The binder covers a patch of bacterial translation initiation factor IF-1 where several β-strands meet their neighbouring loops. The strands offer isoleucine, valine and leucine side chains among charged and polar ones, and one loop presents proline, tyrosine, aspartate, leucine and threonine in a row.

The target sequence is: MPKSKPNVIEVEGTVIEALPNAMFKVELANGHRLLAHVSGKMRMNFIRILAGDRVTVELSPYDLTRGRIVYRYK

The binder is a nanobody (VHH), which starts as: QLQLVESGGGLVQAGGSLRLSCTASGSADAMGWFRQGPGKEREFVAVIFWSSGSAYYVDSVKGRFTISRDNAKNTLYLQMNSLKSEDTAVYYCAAIRQRGFGSTSYWGKGTRVTVSS

The two are predicted to dock like this:
């Protein structure tokens, strides 16, 4: 999957808490907080997301308060 | 609500430099630049998170453009170096105000940048 698409910002963060409706509060290394949902691929592989997990999040530059978790680090 | 006024656009030769400014009427959680070239859709250029100063760029401008801010003046800057004809566009200032998990986006009227060969 190419990382050079012009409208996606890939960032790393830490999950702070699980929220209602399968959403997660994530904090980036710069302290920015956002709401994220888990990607469909991760759901299909039954990847659980817990507070404290390090994750990669895809952000839209049009809405930096919302993202999609696409990877969970060990 | 939040007003954004861009300035600094103009005509410049390829290889040249230009600095854009955007003054906001109040605070924002993040601010950035988008651009719309002739016959193209508006595309992302750069964003800065206001409190931290963390910045992100589209790949095509990395190493050439620098986004920065002056907190005291509520002013956003874009330093554009090594300009190319492909950088010709109307450049729009954008701002995001976040409240809880909702956000509101604000846009300036734009400033025109023309890069001649």
């Amino acid at each position: 999957m190419p990382k050079s698409k012009p409208n996606v910002i890939e960032v790393e963060g830490t999950v702070i808490e699980a929220l209602p409706n399968a959403m997660f509060k994530v904090e980036l290394a710069n302290g920015h907080r956002l709401l994220a949902h888990v990607s469909g691929k991760m759901r299909m592989n039954f990847i659980r997301i817990l507070a404290g997990d390090r994750v990669t999040v895809e952000l839209s530059p049009y809405d930096l308060t919302r993202g999609r978790i696409v990877y969970r680090y060990k | 609500q939040l007003q954004l006024v861009e300035s600094g656009g103009g005509l410049v030769q390829a290889g040249g430099s230009l600095r854009l400014s955007c003054t906001a009427s109040g605070s924002a959680d993040a601010m950035g630049w988008f651009r719309q070239g002739p016959g193209k859709e508006r595309e992302f250029v750069a964003v800065i998170f206001w409190s931290s100063g963390s910045a992100y760029y589209v790949d095509s401008v990395k190493g050439r453009f620098t986004i920065s801010r002056d907190n005291a003046k509520n002013t956003l800057y874009l330093q554009m170096n090594s300009l190319k004809s492909e950088d010709t566009a109307v450049y729009y200032c954008a701002a995001i105000r976040q409240r809880g998990f909702g956000s509101t986006s604000y846009w300036g009227k734009g400033t025109r940048v023309t890069v001649s060969s």

All structures and binding outcomes here are computed predictions, and none is measured in an experiment. Residues are numbered sequentially along each chain, not by an antibody scheme. Each mutant makes one substitution in the working design, the best binder so far, and is compared with it.

The binder's Phe49 rests against His32 and Leu64 of the target. True or false: would the Phe49Leu mutant outperform the working design? False, it is predicted to underperform. The mutant has no reliable placement on the target, so its contacts are unknown. Leucine keeps the hydrophobic character but may cover this surface less well than a flat ring.

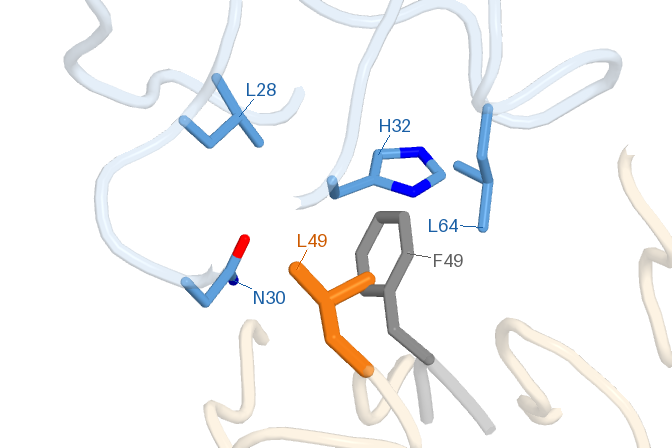
Phe49Leu, with the old side chain in gray, the new one in orange, and target Leu28, Asn30, His32 and Leu64 in blue. Each close-up shows one of several predicted models, with close polar atoms joined by dashes; the text counts only contacts that most of the models share.

Ser105 of the binder only grazes the target's Tyr62. Is Ser105Asp bad news for binding? Yes, the prediction is for weaker binding. No dependable pose emerges, but the target's Asp63 follows Tyr62 in the loop, and a new negative charge nearby could be repelled.

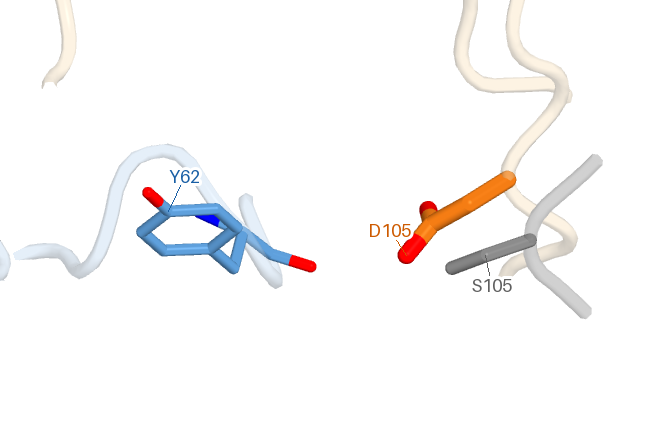
Ser105Asp beside the target's Tyr62.

The binder's Ser54 lies against the target's Asn30 and hydrogen-bonds to it. Is the Ser54Met version a better binder than the working design? No, they are predicted to be on par, and serine stays. Methionine touches Asn30 without the hydrogen bond. Elsewhere, binder Gln98 gains a hydrogen bond to target His32, while the backbone of binder Phe101 loses one to target Arg66. These gains and losses may roughly cancel.

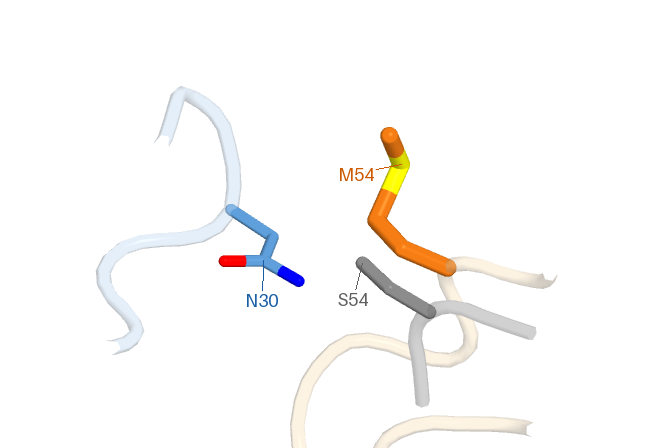
Ser54Met beside the target's Asn30.

The binder's Ser103 hydrogen-bonds to the target's Asp63. Is the binder improved by Ser103Thr? It appears not, as predicted binding worsens. The complex is too uncertain to show new contacts. Threonine retains a hydroxyl, but its extra methyl group may crowd the site or turn that hydroxyl away from the aspartate.

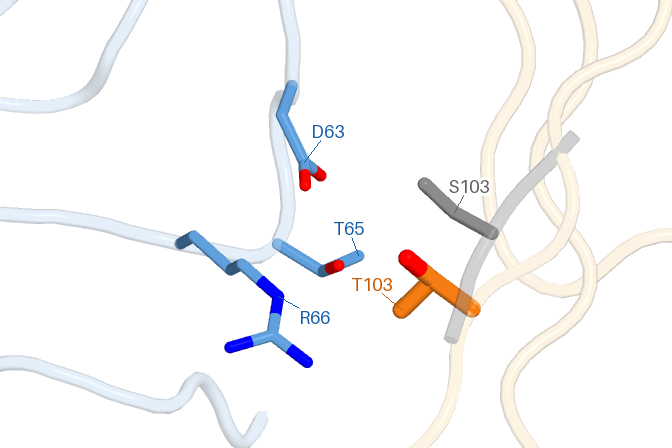
Ser103Thr with target Asp63, Thr65 and Arg66.

Back at the binder's Phe49, which contacts target His32 and Leu64, would Phe49Trp be preferred for engaging the target? No, the working design is predicted to bind better. The tryptophan mutant cannot be placed with confidence. Since both a smaller and a larger hydrophobic residue fare worse, the site seems to suit the size and shape of phenylalanine.

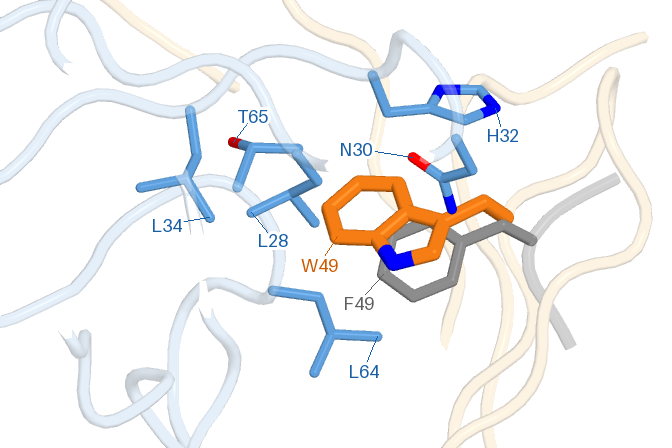
Phe49Trp with target Leu28, Asn30, His32, Leu34, Leu64 and Thr65.

The binder's Ser52 sits against the target's Asn30. True or false: would Ser52Tyr outperform the working design? False, the two are predicted to tie, so the substitution is not kept. Tyrosine reaches target Gly31 as well as Asn30. Binder Gln98 gains a hydrogen bond to the backbone of target Arg33, but the backbone bond from binder Phe101 to target Arg66 disappears, perhaps offsetting the gains.

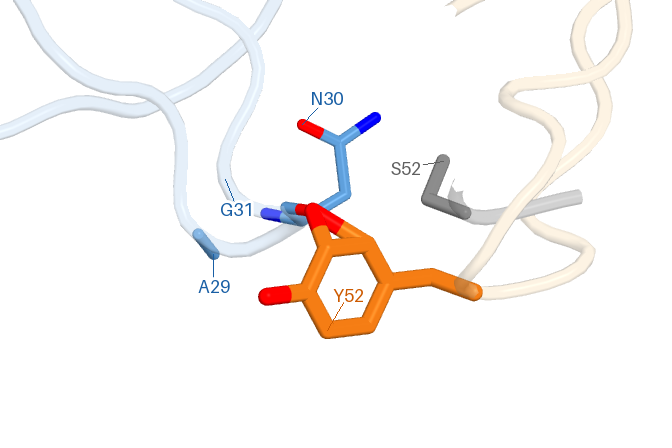
Ser52Tyr with target Ala29, Asn30 and Gly31.

Ile96 of the binder makes a hydrophobic contact with the target's Leu64. Is trimming it with Ile96Val bad news? Yes, binding is expected to suffer. There is no trustworthy pose to inspect, but valine is a carbon shorter and may not reach the leucine as well.

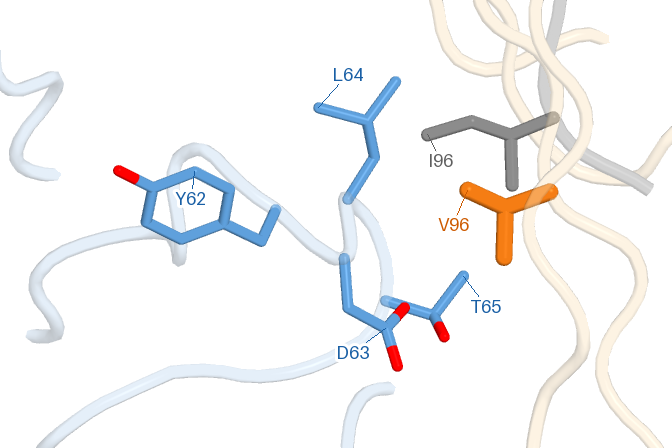
Ile96Val with target Tyr62, Asp63, Leu64 and Thr65.

The binder's Gln98 leans on the target's Thr65. Does Gln98Arg make a better binder than the working design? No, it makes a poorer one in the prediction. How this mutant sits is unresolved. Arginine is longer and positively charged, and either property could be awkward at a site close to the target's His32 and Arg33.

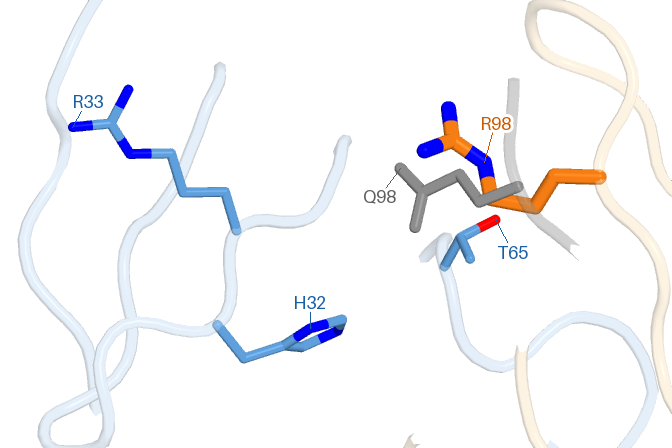
Gln98Arg with target His32, Arg33 and Thr65.

The binder's Tyr56 covers Ile9 and Val11 on a target strand. Would the Tyr56Leu mutant be preferred? No, the working design has the better predicted binding. The mutant finds no convincing position on the target. Leucine matches those aliphatic partners chemically, but it may be too short to span them as the ring does.

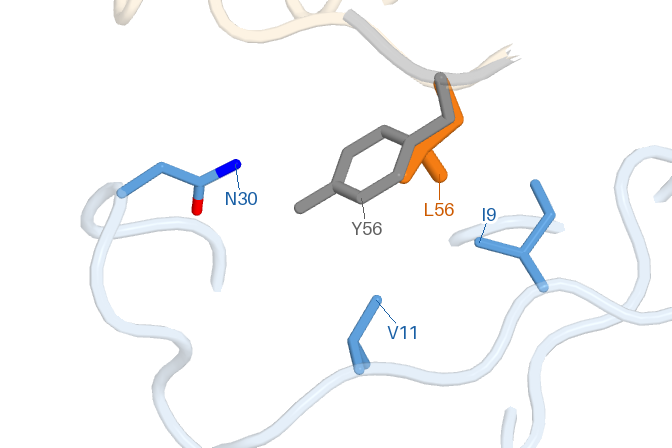
Tyr56Leu, laid onto the earlier design's pose, with target Ile9, Val11 and Asn30.

Methionine offers a longer, more flexible chain than leucine where binder Tyr56 meets target Ile9 and Val11. True or false: would Tyr56Met outperform the working design? False, it is computed to underperform. Again the pose is uncertain. Together, the two substitutions suggest that this strand favors a broad, rigid ring, and that hydrophobicity alone is not enough.

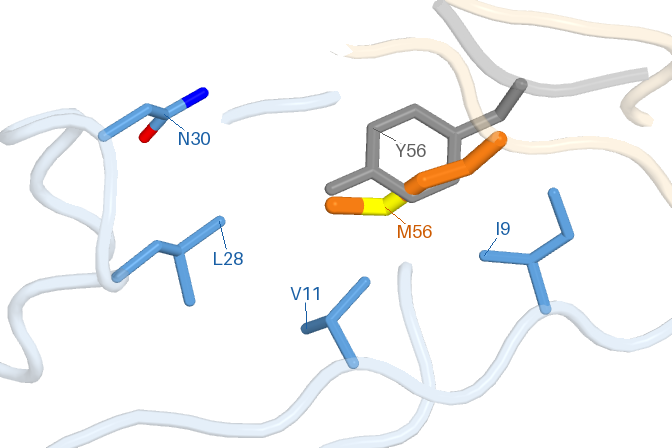
Tyr56Met with target Ile9, Val11, Leu28 and Asn30.

Ser54Tyr puts a ring where the binder's serine touches and hydrogen-bonds to the target's Asn30. Is that bad news for binding? It is predicted to be neither good nor bad, and the starting sequence remains the working design. Tyrosine contacts target Ala29 and Asn30. The wider contact may make up for losing both the serine's hydrogen bond and the one from binder Phe101's backbone to target Arg66.

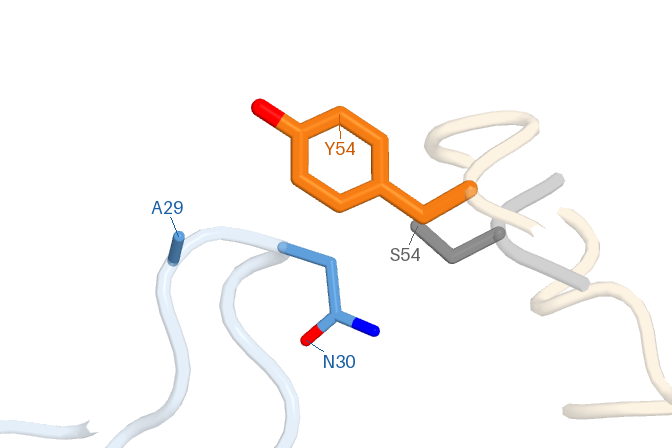
Ser54Tyr with target Ala29 and Asn30.

The binder's Ser105 makes only glancing contact with the target's Tyr62. Is the Ser105Tyr version a better binder? Yes, it is predicted to be better, and it becomes the working design. The new tyrosine lies along target Pro61, Tyr62 and Asp63 and hydrogen-bonds to the backbones of Pro61 and Asp63. Binder Phe101 also gains contact with target Leu34 and bonds through its own backbone to target Thr65. Tyrosine probably fills space that serine leaves empty, supplying a polar tip without the charge of aspartate.

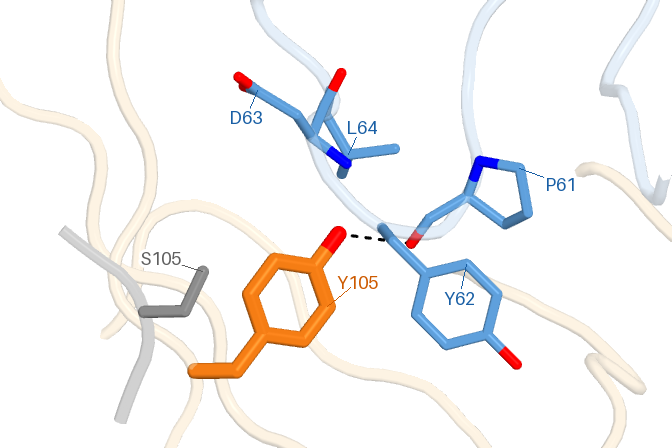
Ser105Tyr with target Pro61, Tyr62, Asp63 and Leu64.

With Tyr105 in place, the binder's Ser54 simply rests against the target's Asn30. Is this binder improved by Ser54Tyr? It appears not: modelled binding worsens, and serine stays. Tyrosine touches the same Asn30, so the contacts do not explain the drop. A substitution that is neutral in one sequence can evidently be costly in a close relative.

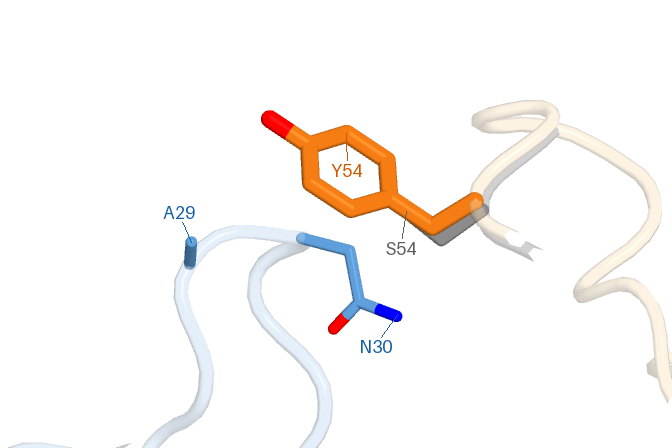
Ser54Tyr in the Tyr105 design, with target Ala29 and Asn30.

The binder's Gly102 brushes the target's Asp63 and Thr65. Would Gly102Thr be preferred for engaging the target? Yes, it is predicted to bind better, and it joins Tyr105 in the working design. Threonine only skims Thr65, so direct contact does not account for the gain. One possibility is that replacing flexible glycine with a branched residue steadies the binder loop carrying Phe101 and Ser103.

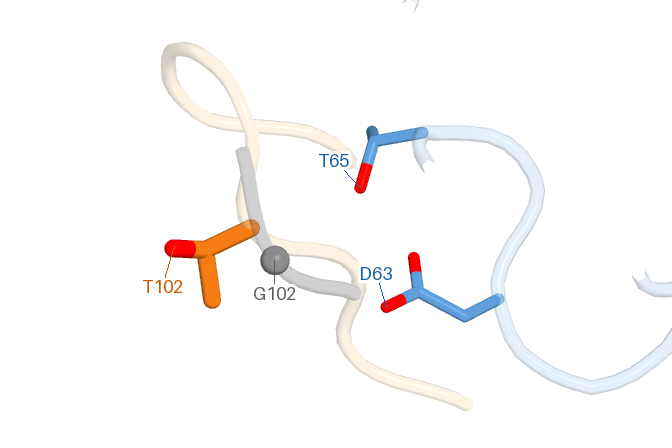
Gly102Thr with target Asp63 and Thr65.

The binder's Phe101 now touches target Lys25, Arg33, Leu34, Leu35 and Thr65, while its backbone hydrogen-bonds to Thr65 and Arg66. True or false: would Phe101Leu outperform the working design? False, it is expected to underperform. Leucine keeps only the Leu34 contact and the backbone bond to Thr65. A hydrogen bond from binder Ser54 to target Asn30, present in the working design, also goes. The ring's breadth probably lets it bridge this surface and seat the neighbouring backbone.

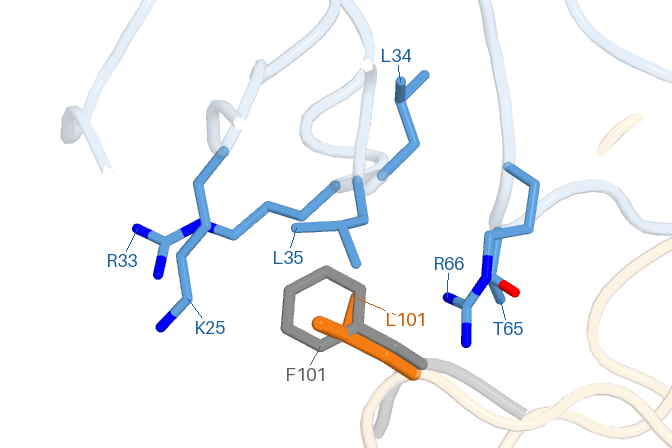
Phe101Leu with target Lys25, Arg33, Leu34, Leu35, Thr65 and Arg66.

In the working design, binder Gln98 hydrogen-bonds to target His32 and touches Thr65. Is Gln98Ile bad news for binding? No, the prediction is good news, and the substitution is carried forward. Isoleucine trades those contacts for packing against target Leu64, and binder Ser103 gains a hydrogen bond to that leucine's backbone. A compact hydrophobic residue seems to help binder Phe49 and Ile96 enclose the leucine, a role less suited to polar glutamine or charged arginine.

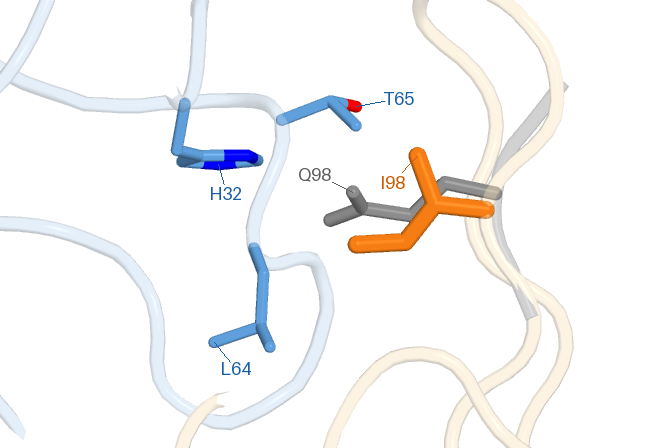
Gln98Ile with target His32, Leu64 and Thr65.

The binder's Ser103 now nestles against target Asp63, hydrogen-bonding to it and to the backbone of Leu64. Is the Ser103Leu version a better binder? No, it is predicted to be a far poorer one. Leucine touches target Asp63, Leu64 and Thr65, but its side chain cannot form hydrogen bonds. The binder also loses Ile98's contact with target Leu64, Tyr105's packing against target Asp63, and Ser54's hydrogen bond to target Asn30. Taken with the threonine result, this suggests that the site needs both a hydroxyl and very little bulk.

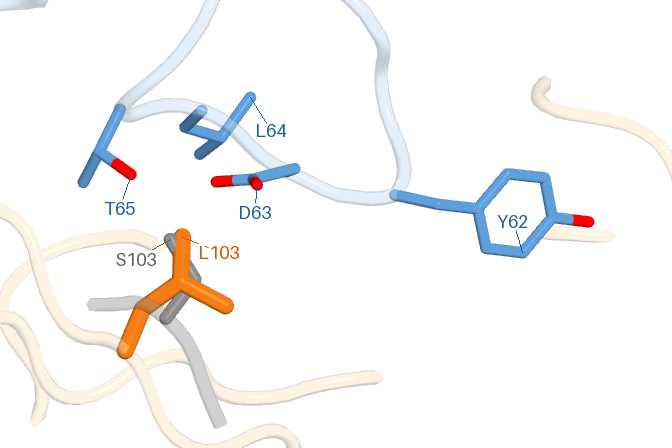
Ser103Leu with target Tyr62, Asp63, Leu64 and Thr65.

The best design of the series carries Gln98Ile, Gly102Thr and Ser105Tyr. It is predicted to bind far better than the start, and its interface is modelled with confidence.

Its sequence is: QLQLVESGGGLVQAGGSLRLSCTASGSADAMGWFRQGPGKEREFVAVIFWSSGSAYYVDSVKGRFTISRDNAKNTLYLQMNSLKSEDTAVYYCAAIRIRGFTSTYYWGKGTRVTVSS

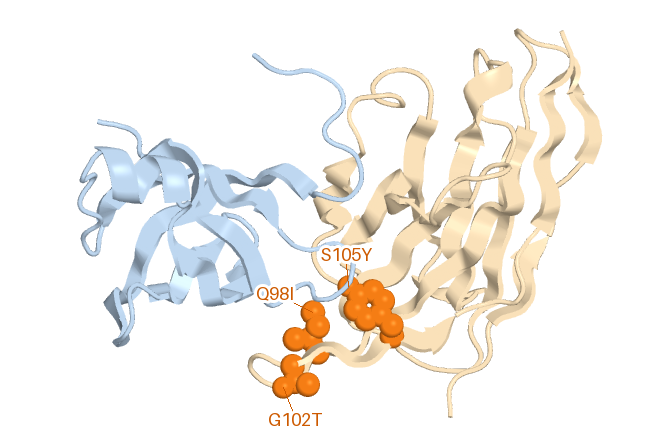
The whole final complex, with the target in pale blue, the binder in pale orange, and the side chains that differ from the start as orange spheres.

The predictions favor a binder that fits closely around the target loop from Pro61 to Thr65. That means tyrosine at binder position 105 to lie along the loop and bond to its backbone, and a small serine at 103 to meet target Asp63. Binder Phe49, Ile96 and Ile98 give target Leu64 a hydrophobic surround, and threonine is favored over glycine at 102, possibly for its stiffness. Binder Phe34, Arg42, Phe44 and Trp107 also contact this loop, though no mutant tests them.

On the strands, the predictions favor aromatic rings: binder Tyr56 over target Ile9 and Val11, and binder Phe101 across the surface around target Leu34 and Leu35. Larger residues at binder positions 52 and 54, next to target Asn30, bring no predicted gain. The binder substitutions to avoid are aspartate at 105, arginine at 98, a resized Phe49, a shortened Ile96, non-aromatic chains at 56 or 101, and above all a bulky nonpolar residue in place of Ser103.